The target is co-chaperonin GroES from Oenococcus oeni: MIKPLGDRIVLSIDQPEEEKVGGILIANNAKEKPVMGSVVAISETSVGDSKAPKSVKVGDKVMFDKYAGSQVTIDGEDYLIVHEKDILGVL

The starting binder is this nanobody, numbered sequentially rather than by an antibody scheme: QVQLVESGGGSVQAGGSLRLSCAASGTTLSRYTVGWFRQAPGKEREGVAALNNFLRISYYADSVKGRFTVSLDNAKNTVYLQMNSLKPEDTALYYCAAGDNIPGDPLDPSLYDYWGQGTQVTVSA

Modelled complex:
């Protein structure tokens, strides 16, 4: 597992329920449904002014800014790395 | 190397429908954001719709919302743009584009790495 630094949080994105017609995926409209993920790692190390997050914990479900984040693939698994400010809410 | 080929363009009367295809080779689109863009003569290229395959989210310009639908066929490595209720102002050369990790607005053409050659859509009144 990648260890995030600064104010970063690693999310896993559970695939939402999809509409499929003959094997064709119909994705959710971003303006109609929230974008959600699960926290899998949180920075424990402040770097300069980027302070380690205090607003979330591993296992939280969160809403995040749909335009934010960096996609990474590690050992065939996809993650999204966001800054704490990109988290909109904790469920 | 990544190649994108659009198809499905043509001429149609207003109110009609077309489905554009963007077939990819050299990579698997399932991890990319695929955008559809259009350019009318004398205008700048504008974003129409995009599909972030990682987040499973679609994005639409306000001018096409409710009329256009973007979708993915993983088996054929092809993204579709279903265009319904077409209007004369939809007339343009339509391009597909792909990028891995699009920062910001996926309807911004400057963020994309790979581009197709375009397919013409003409909507008559």

Every structure and effect described here comes from computational prediction, not measurement.

## Trial 1: N101D

The model says N101D, in the binder's CDR3, weakens the interface. The change turns a neutral amide into a negative charge, but neither version docks convincingly, so no contacts explain the drop. The starting design remains the running best.

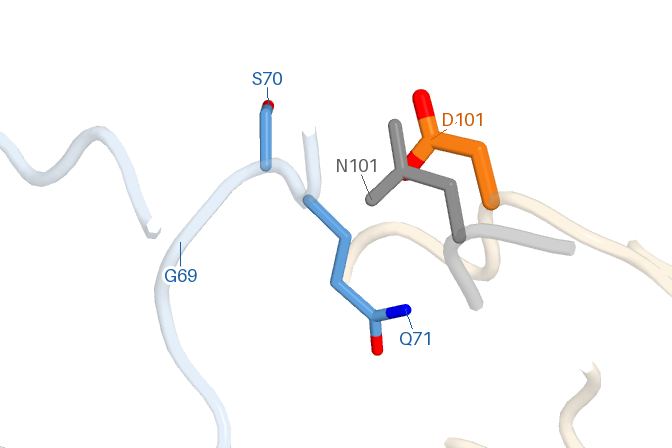
N101D near target Gly69, Ser70 and Gln71, with the old side chain gray, the new one orange and target residues blue. Only one of the repeated predictions is pictured each time, with dashes for its possible hydrogen bonds; the text goes by what most predictions agree on, which may be fewer bonds.

## Trial 2: R31Y and S58Y

With R31Y in CDR1 and S58Y in CDR2, the predicted complex seems more loosely bound. Tyrosines often serve antibody interfaces well, but this pair leaves the binder without a reliable placement, and both are dropped.

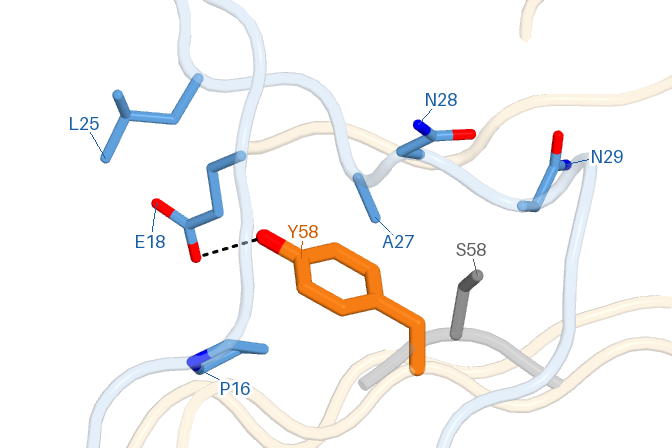
S58Y near target Leu25, Ala27 and Asn29.

## Trial 3: I57T and D105I

When I57T and D105I are introduced into the running best, predicted binding holds steady. CDR2 becomes more polar and CDR3 more hydrophobic, yet the binding mode stays uncertain. Neither change is kept.

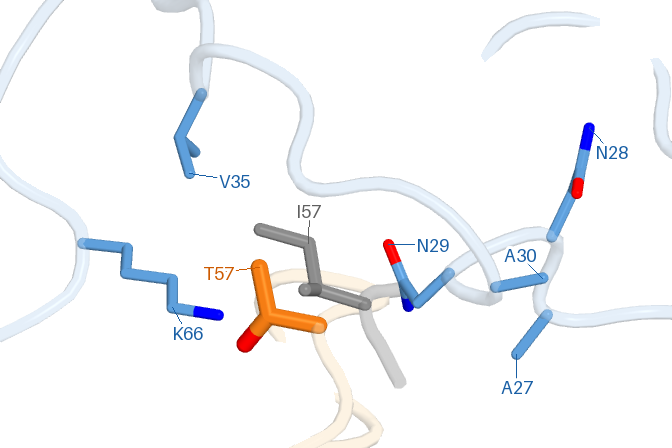
I57T near target Ala30, Val35 and Lys66.

## Trial 4: N52R and N101D

Together, N52R in CDR2 and N101D in CDR3 strongly favor binding in the model. The binder now has a defined position. Its Arg52 hydrogen-bonds to the backbone of target Lys66, Ala68 and Gly69, while its Asp101 rests against target Gln71 and pairs with it backbone to backbone.

Arginine reaches farther than asparagine, and its donors suit a loop's exposed carbonyls. Since N101D alone did worse, Arg52 looks decisive, although it may need Asp101 alongside it. Both are carried forward.

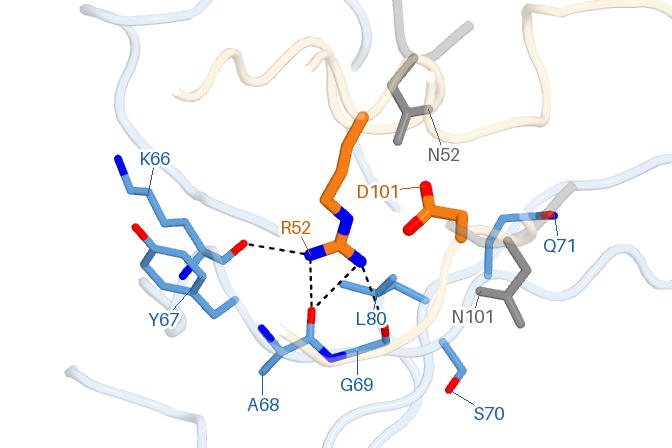
N52R and N101D along the target stretch from Lys66 to Gln71.

## Trial 5: S58W

According to the prediction, S58W makes the binder better at holding the target. In CDR2, Ser58 only grazes target Asn29 and Ala30, whereas Trp58 lies against target Leu25 and Ala27. Binder framework residue Ser71 also gains contact with target Ile26. The broad indole probably helps by covering this hydrophobic loop, and it joins the running best.

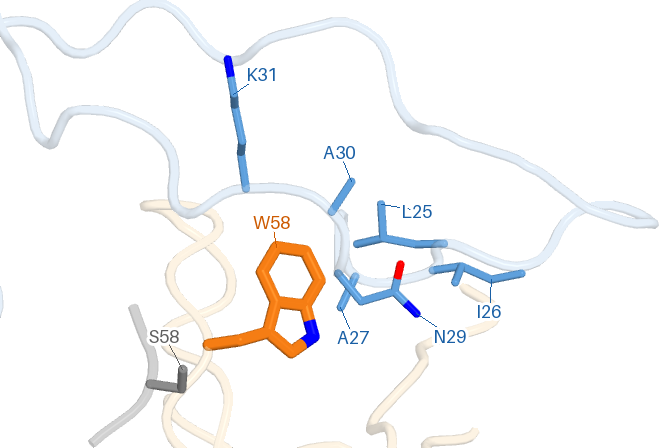
S58W beside target Leu25, Ile26, Ala27, Asn29 and Ala30.

## Trial 6: L55P

The model says L55P greatly weakens the interface. Proline touches the same hydrophobic target residues as leucine (Ile13, Phe64 and Leu80), but binder Arg31 loses its packing against target Gln71 and Asp78 and its hydrogen bond to Thr73. Proline's restricted backbone may distort CDR2 and shift the neighboring loop. Leu55 stays.

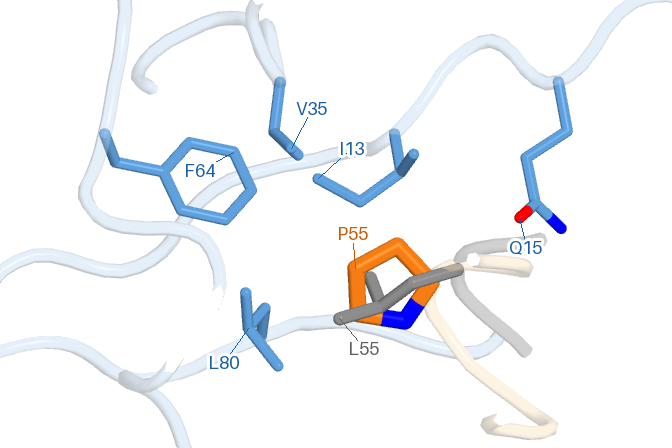
L55P against target Ile13, Phe64 and Leu80.

## Trial 7: D101Y

With D101Y, the modelled complex seems far more loosely bound. Tyrosine still meets target Gln71, but the backbone hydrogen bond is gone. Binder Arg52 also loses its bond to target Ala68, and binder Arg31 its packing against target Gln71 and Asp78. The bulky ring may push the binder out of alignment, and Asp101 is retained.

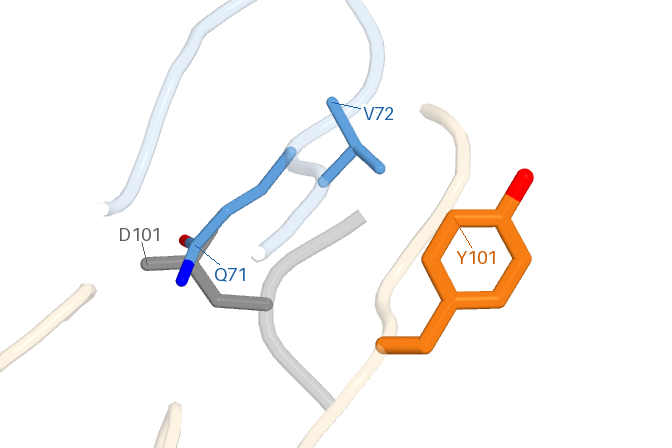
D101Y near target Gln71 and Val72, with the old binder laid onto the new pose.

## Trial 8: R56Y and W58Y

When R56Y and W58Y enter CDR2, predicted binding declines sharply. Binder Tyr56 keeps arginine's contact with target Leu25 and adds Gln15 and Pro16, while binder Tyr58 holds target Ala27 but loses Leu25. The hydrogen bond from binder Phe54 to target Gln15 disappears, as does the contact of binder Ser71 with target Ile26. The new packing apparently cannot offset these losses, and the pair is discarded.

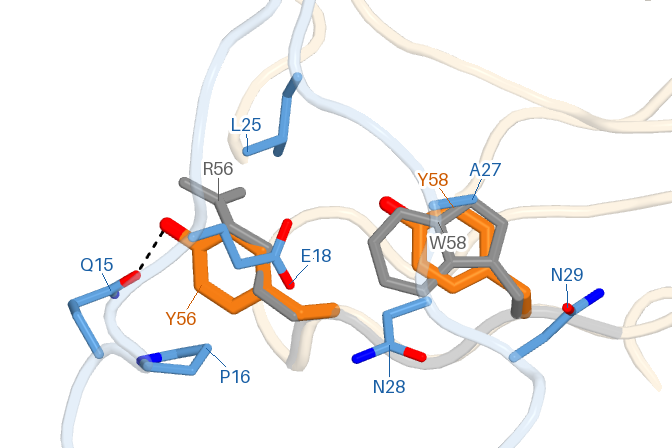
R56Y and W58Y near target Gln15, Pro16, Leu25 and Ala27.

## Trial 9: R52N and D101G

R52N and D101G in the binding loops strongly disfavor predicted binding. The binder no longer docks reliably, leaving no clear bonds to the target backbone between Lys66 and Gln71. Asparagine is probably too short to replace arginine, and glycine may loosen CDR3, though their effects cannot be separated. Neither is kept.

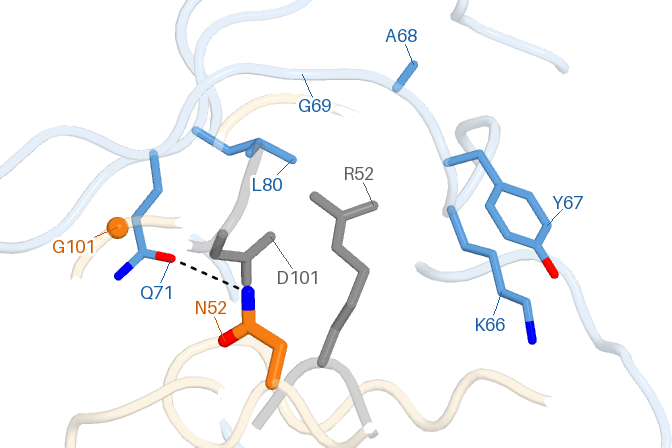
R52N and D101G near target Lys66, Ala68, Gly69 and Gln71.

## Trial 10: R31N and Y59F

According to the prediction, R31N and Y59F make the binder better at holding the target. In CDR1, Asn31 trades arginine's salt bridge with target Asp78 for a hydrogen bond, while still touching Gln71 and bonding to Thr73. In CDR2, Phe59 gives up tyrosine's hydrogen bond to the backbone of target Lys66 but remains against Lys66 and Tyr67.

The contacts alone do not explain the gain. A shorter side chain at 31 may be easier to immobilize, or removing the hydroxyl at 59 may lower the cost of shedding water. The changes go forward as a pair.

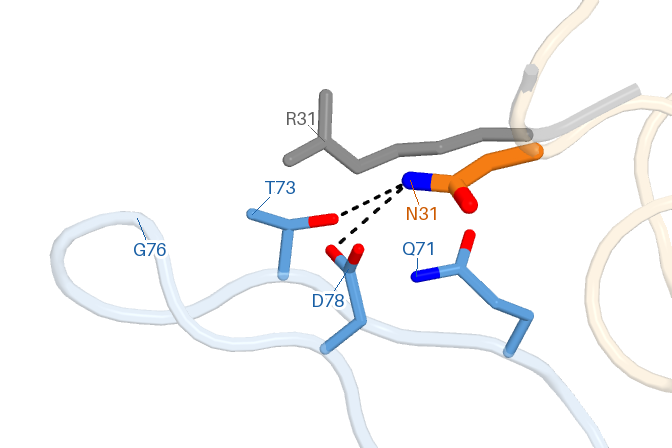
R31N beside target Gln71, Thr73 and Asp78.

## Trial 11: D101T and P103V

The model says D101T and P103V greatly weaken the interface. Binder Asp101 pairs with target Gln71, and binder Pro103 sits on target Ala68, Gly69 and Ser70, but neither replacement makes lasting contact. Binder Gly104 also loses its backbone bond to target Tyr67, and binder Asn31 releases target Gln71 and Asp78. These beta-branched residues may reshape CDR3, and both are dropped.

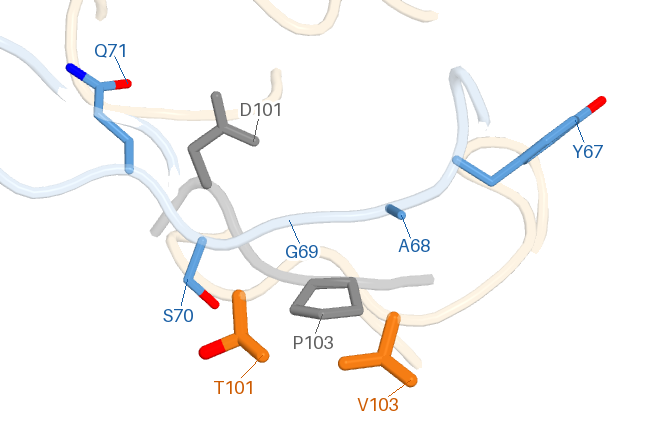
D101T and P103V along target Tyr67 to Gln71.

## Trial 12: F54Y and F59M

With F54Y and F59M in CDR2, the predicted complex seems more loosely bound. Tyr54 preserves phenylalanine's contacts with target Ile13, Gln15, Gln71, Asp78 and Tyr79, even adding a hydrogen bond to the Asp78 backbone. Binder Met59 still touches target Lys66 and Tyr67. No lost contact explains the decline, though burying a hydroxyl or giving up a rigid ring could be costly. Both phenylalanines stay.

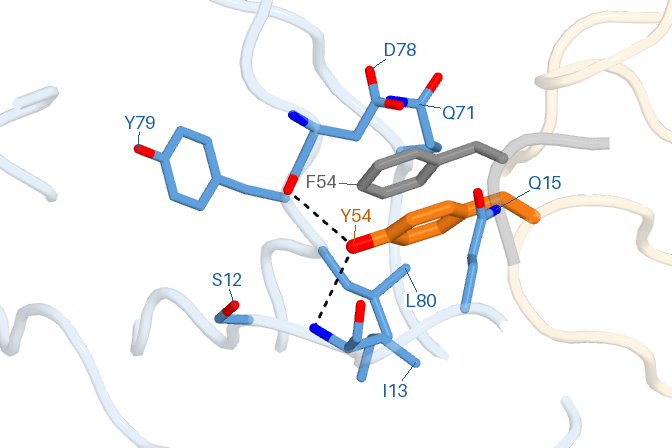
F54Y among target Ile13, Gln15, Gln71, Asp78 and Tyr79.

## Trial 13: N31L and D105A

When N31L and D105A are introduced, computed binding falls steeply, and the binder's placement becomes uncertain. Leucine's side chain cannot replace Asn31's hydrogen bonds to target Thr73 and Asp78. In CDR3, alanine offers target Tyr67 less surface than aspartate does. Either could matter, and the running best is unchanged.

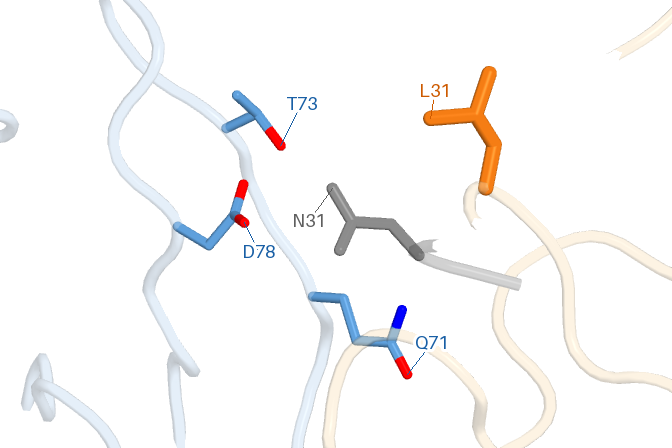
N31L near target Gln71, Thr73 and Asp78.

## Trial 14: D101W and I102V

D101W and I102V within CDR3 strongly disfavor binding in the model. Trp101 keeps the backbone bond to target Gln71, reaches Tyr67 and bonds to the Gly69 backbone, while binder residue 102 stays marginal. However, binder Asn31 loses target Gln71 and Asp78. As with D101Y, a large ring here may compromise the fit of CDR1. Neither change is kept.

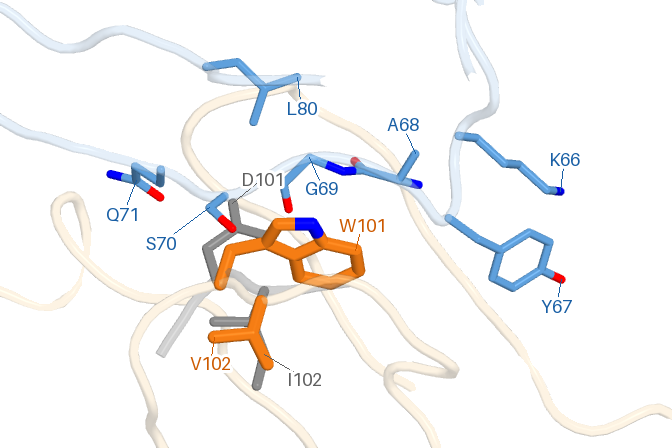
D101W and I102V near target Tyr67, Gly69, Ser70 and Gln71.

## Trial 15: I57L

According to the prediction, I57L makes the binder no better or worse at holding the target. Either isomer at this CDR2 position lies against target Val35 and Lys66, suggesting that the exact branching matters little. The running best keeps Ile57.

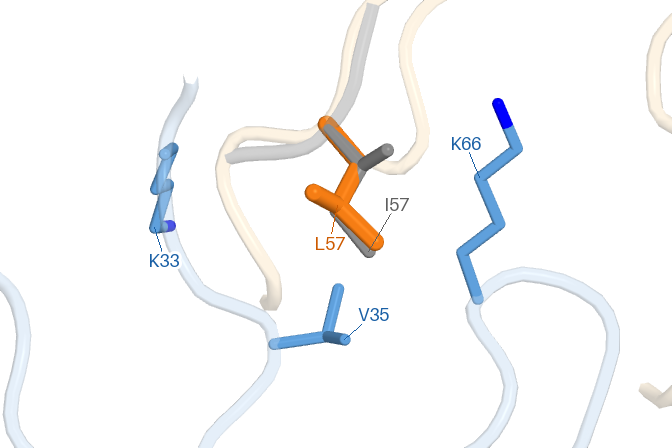
I57L beside target Val35 and Lys66.

## Trial 16: F54Y and G104Y

The model says F54Y and G104Y weaken the interface severely. Of phenylalanine's target partners, binder Tyr54 retains only Gln71. In CDR3, Tyr104 loses glycine's backbone bond to target Tyr67, and binder Asp105 comes away from that residue too. Because Tyr54 kept its contacts in trial 12, replacing glycine is the likelier disruption, though it is not tested alone. Both are discarded.

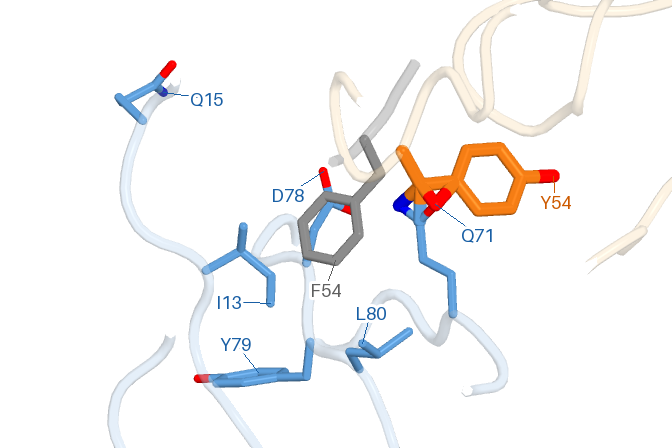
F54Y near target Ile13, Gln71, Asp78 and Tyr79.

## Trial 17: R52W

With R52W, the modelled complex seems much more loosely bound, and no dependable binding mode remains. Tryptophan is large, but its lone ring NH is unlikely to reproduce arginine's bonds to the backbone of target Lys66, Ala68 and Gly69. This single change supports an anchoring role for binder Arg52, which stays.

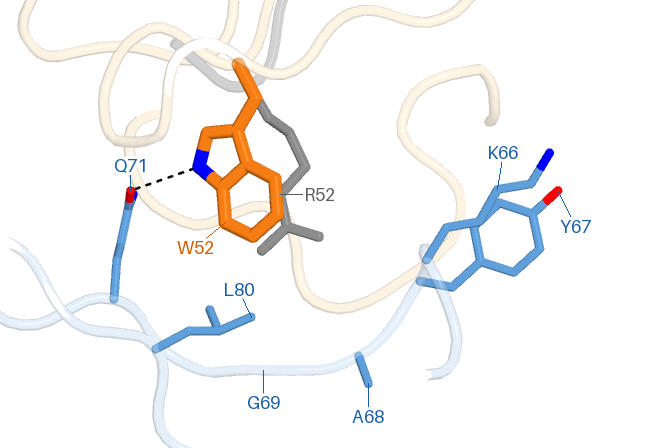
R52W near target Lys66, Ala68 and Gly69.

## Trial 18: I102L

When I102L is introduced into CDR3, predicted binding holds steady. Both side chains merely brush target Gly69 and Ser70, so there is probably little to gain or lose. Binder Ile102 is retained.

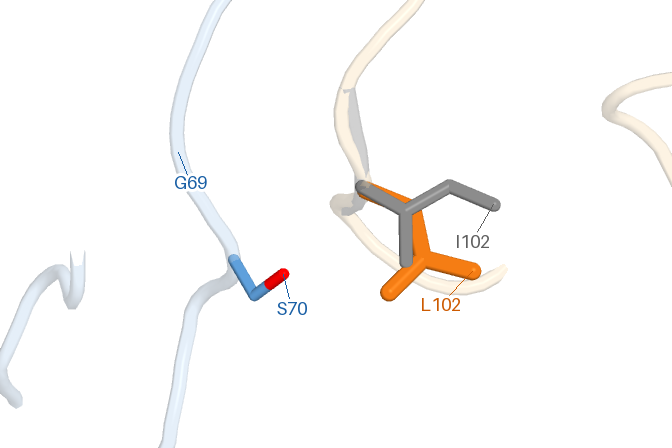
I102L beside target Gly69 and Ser70.

## Trial 19: W58F and P103Q

W58F and P103Q in the binding loops strongly disfavor predicted binding. In the running best, Trp58 covers target Ile26 and Ala27, but the smaller phenylalanine reaches only Ala27. Binder Gln103 exchanges proline's packing along target Ala68 to Ser70 for a hydrogen bond to Ser70. Binder Asp101 loses its backbone bond to target Gln71, and binder Asn31 loses target Gln71 and Asp78. Both replacements may fit less snugly, and neither is kept.

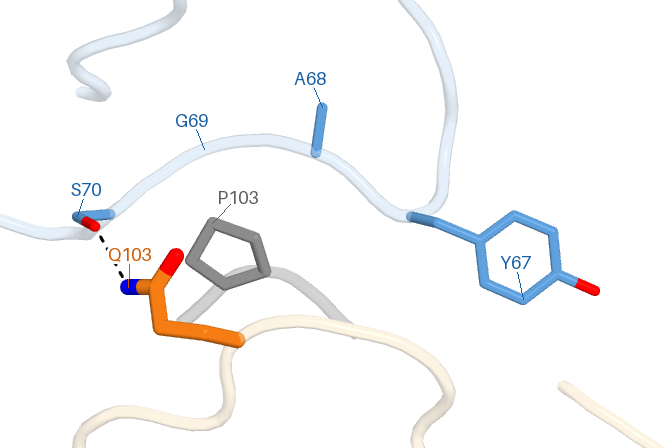
P103Q near target Tyr67, Ala68, Gly69 and Ser70.

## What the predictions favor

The overall best design comes from trial 10 and carries R31N, N52R, S58W, Y59F and N101D. It has a confidently modelled interface and is predicted to bind far better than the start.

Its sequence is: QVQLVESGGGSVQAGGSLRLSCAASGTTLSNYTVGWFRQAPGKEREGVAALRNFLRIWFYADSVKGRFTVSLDNAKNTVYLQMNSLKPEDTALYYCAAGDDIPGDPLDPSLYDYWGQGTQVTVSA

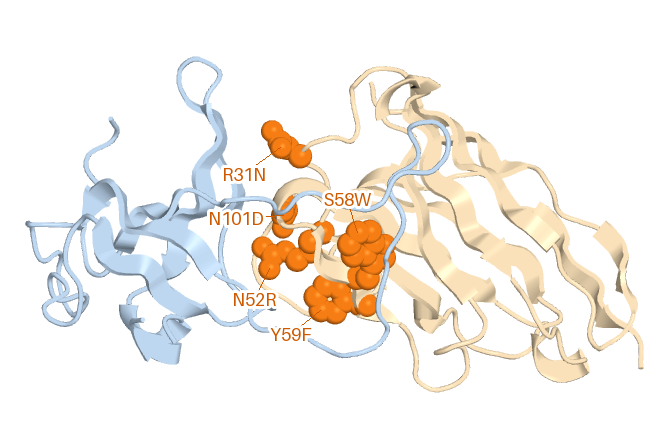
The final complex, with the target pale blue, the binder pale orange and side chains that differ from the start as orange spheres.

The predictions favor a binder that engages the target backbone from Lys66 to Gln71. Binder Arg52 supplies reach and hydrogen-bond donors, Asp101 and Gly104 bond through their own backbones, and Pro103 fits against the loop. Nearby, the compact, polar binder Asn31 suits target Thr73 and Asp78.

They also favor hydrophobic coverage from CDR2: Phe54 and Leu55 around target Ile13, isoleucine or leucine at 57 against target Val35, Trp58 over target Ile26 and Ala27, and Phe59 against target Lys66 and Tyr67. Binder Arg56 adds a salt bridge to target Glu18, while framework residues 71 to 73 lie along target Ile24 to Ile26.

The predictions argue against replacing binder Arg52, putting proline at 55 or placing a large aromatic at 101. Paired changes also suggest leaving binder Trp58, Pro103 and Gly104 alone. An added hydrogen bond is no guarantee of better predicted binding, especially when another loop loses its hold.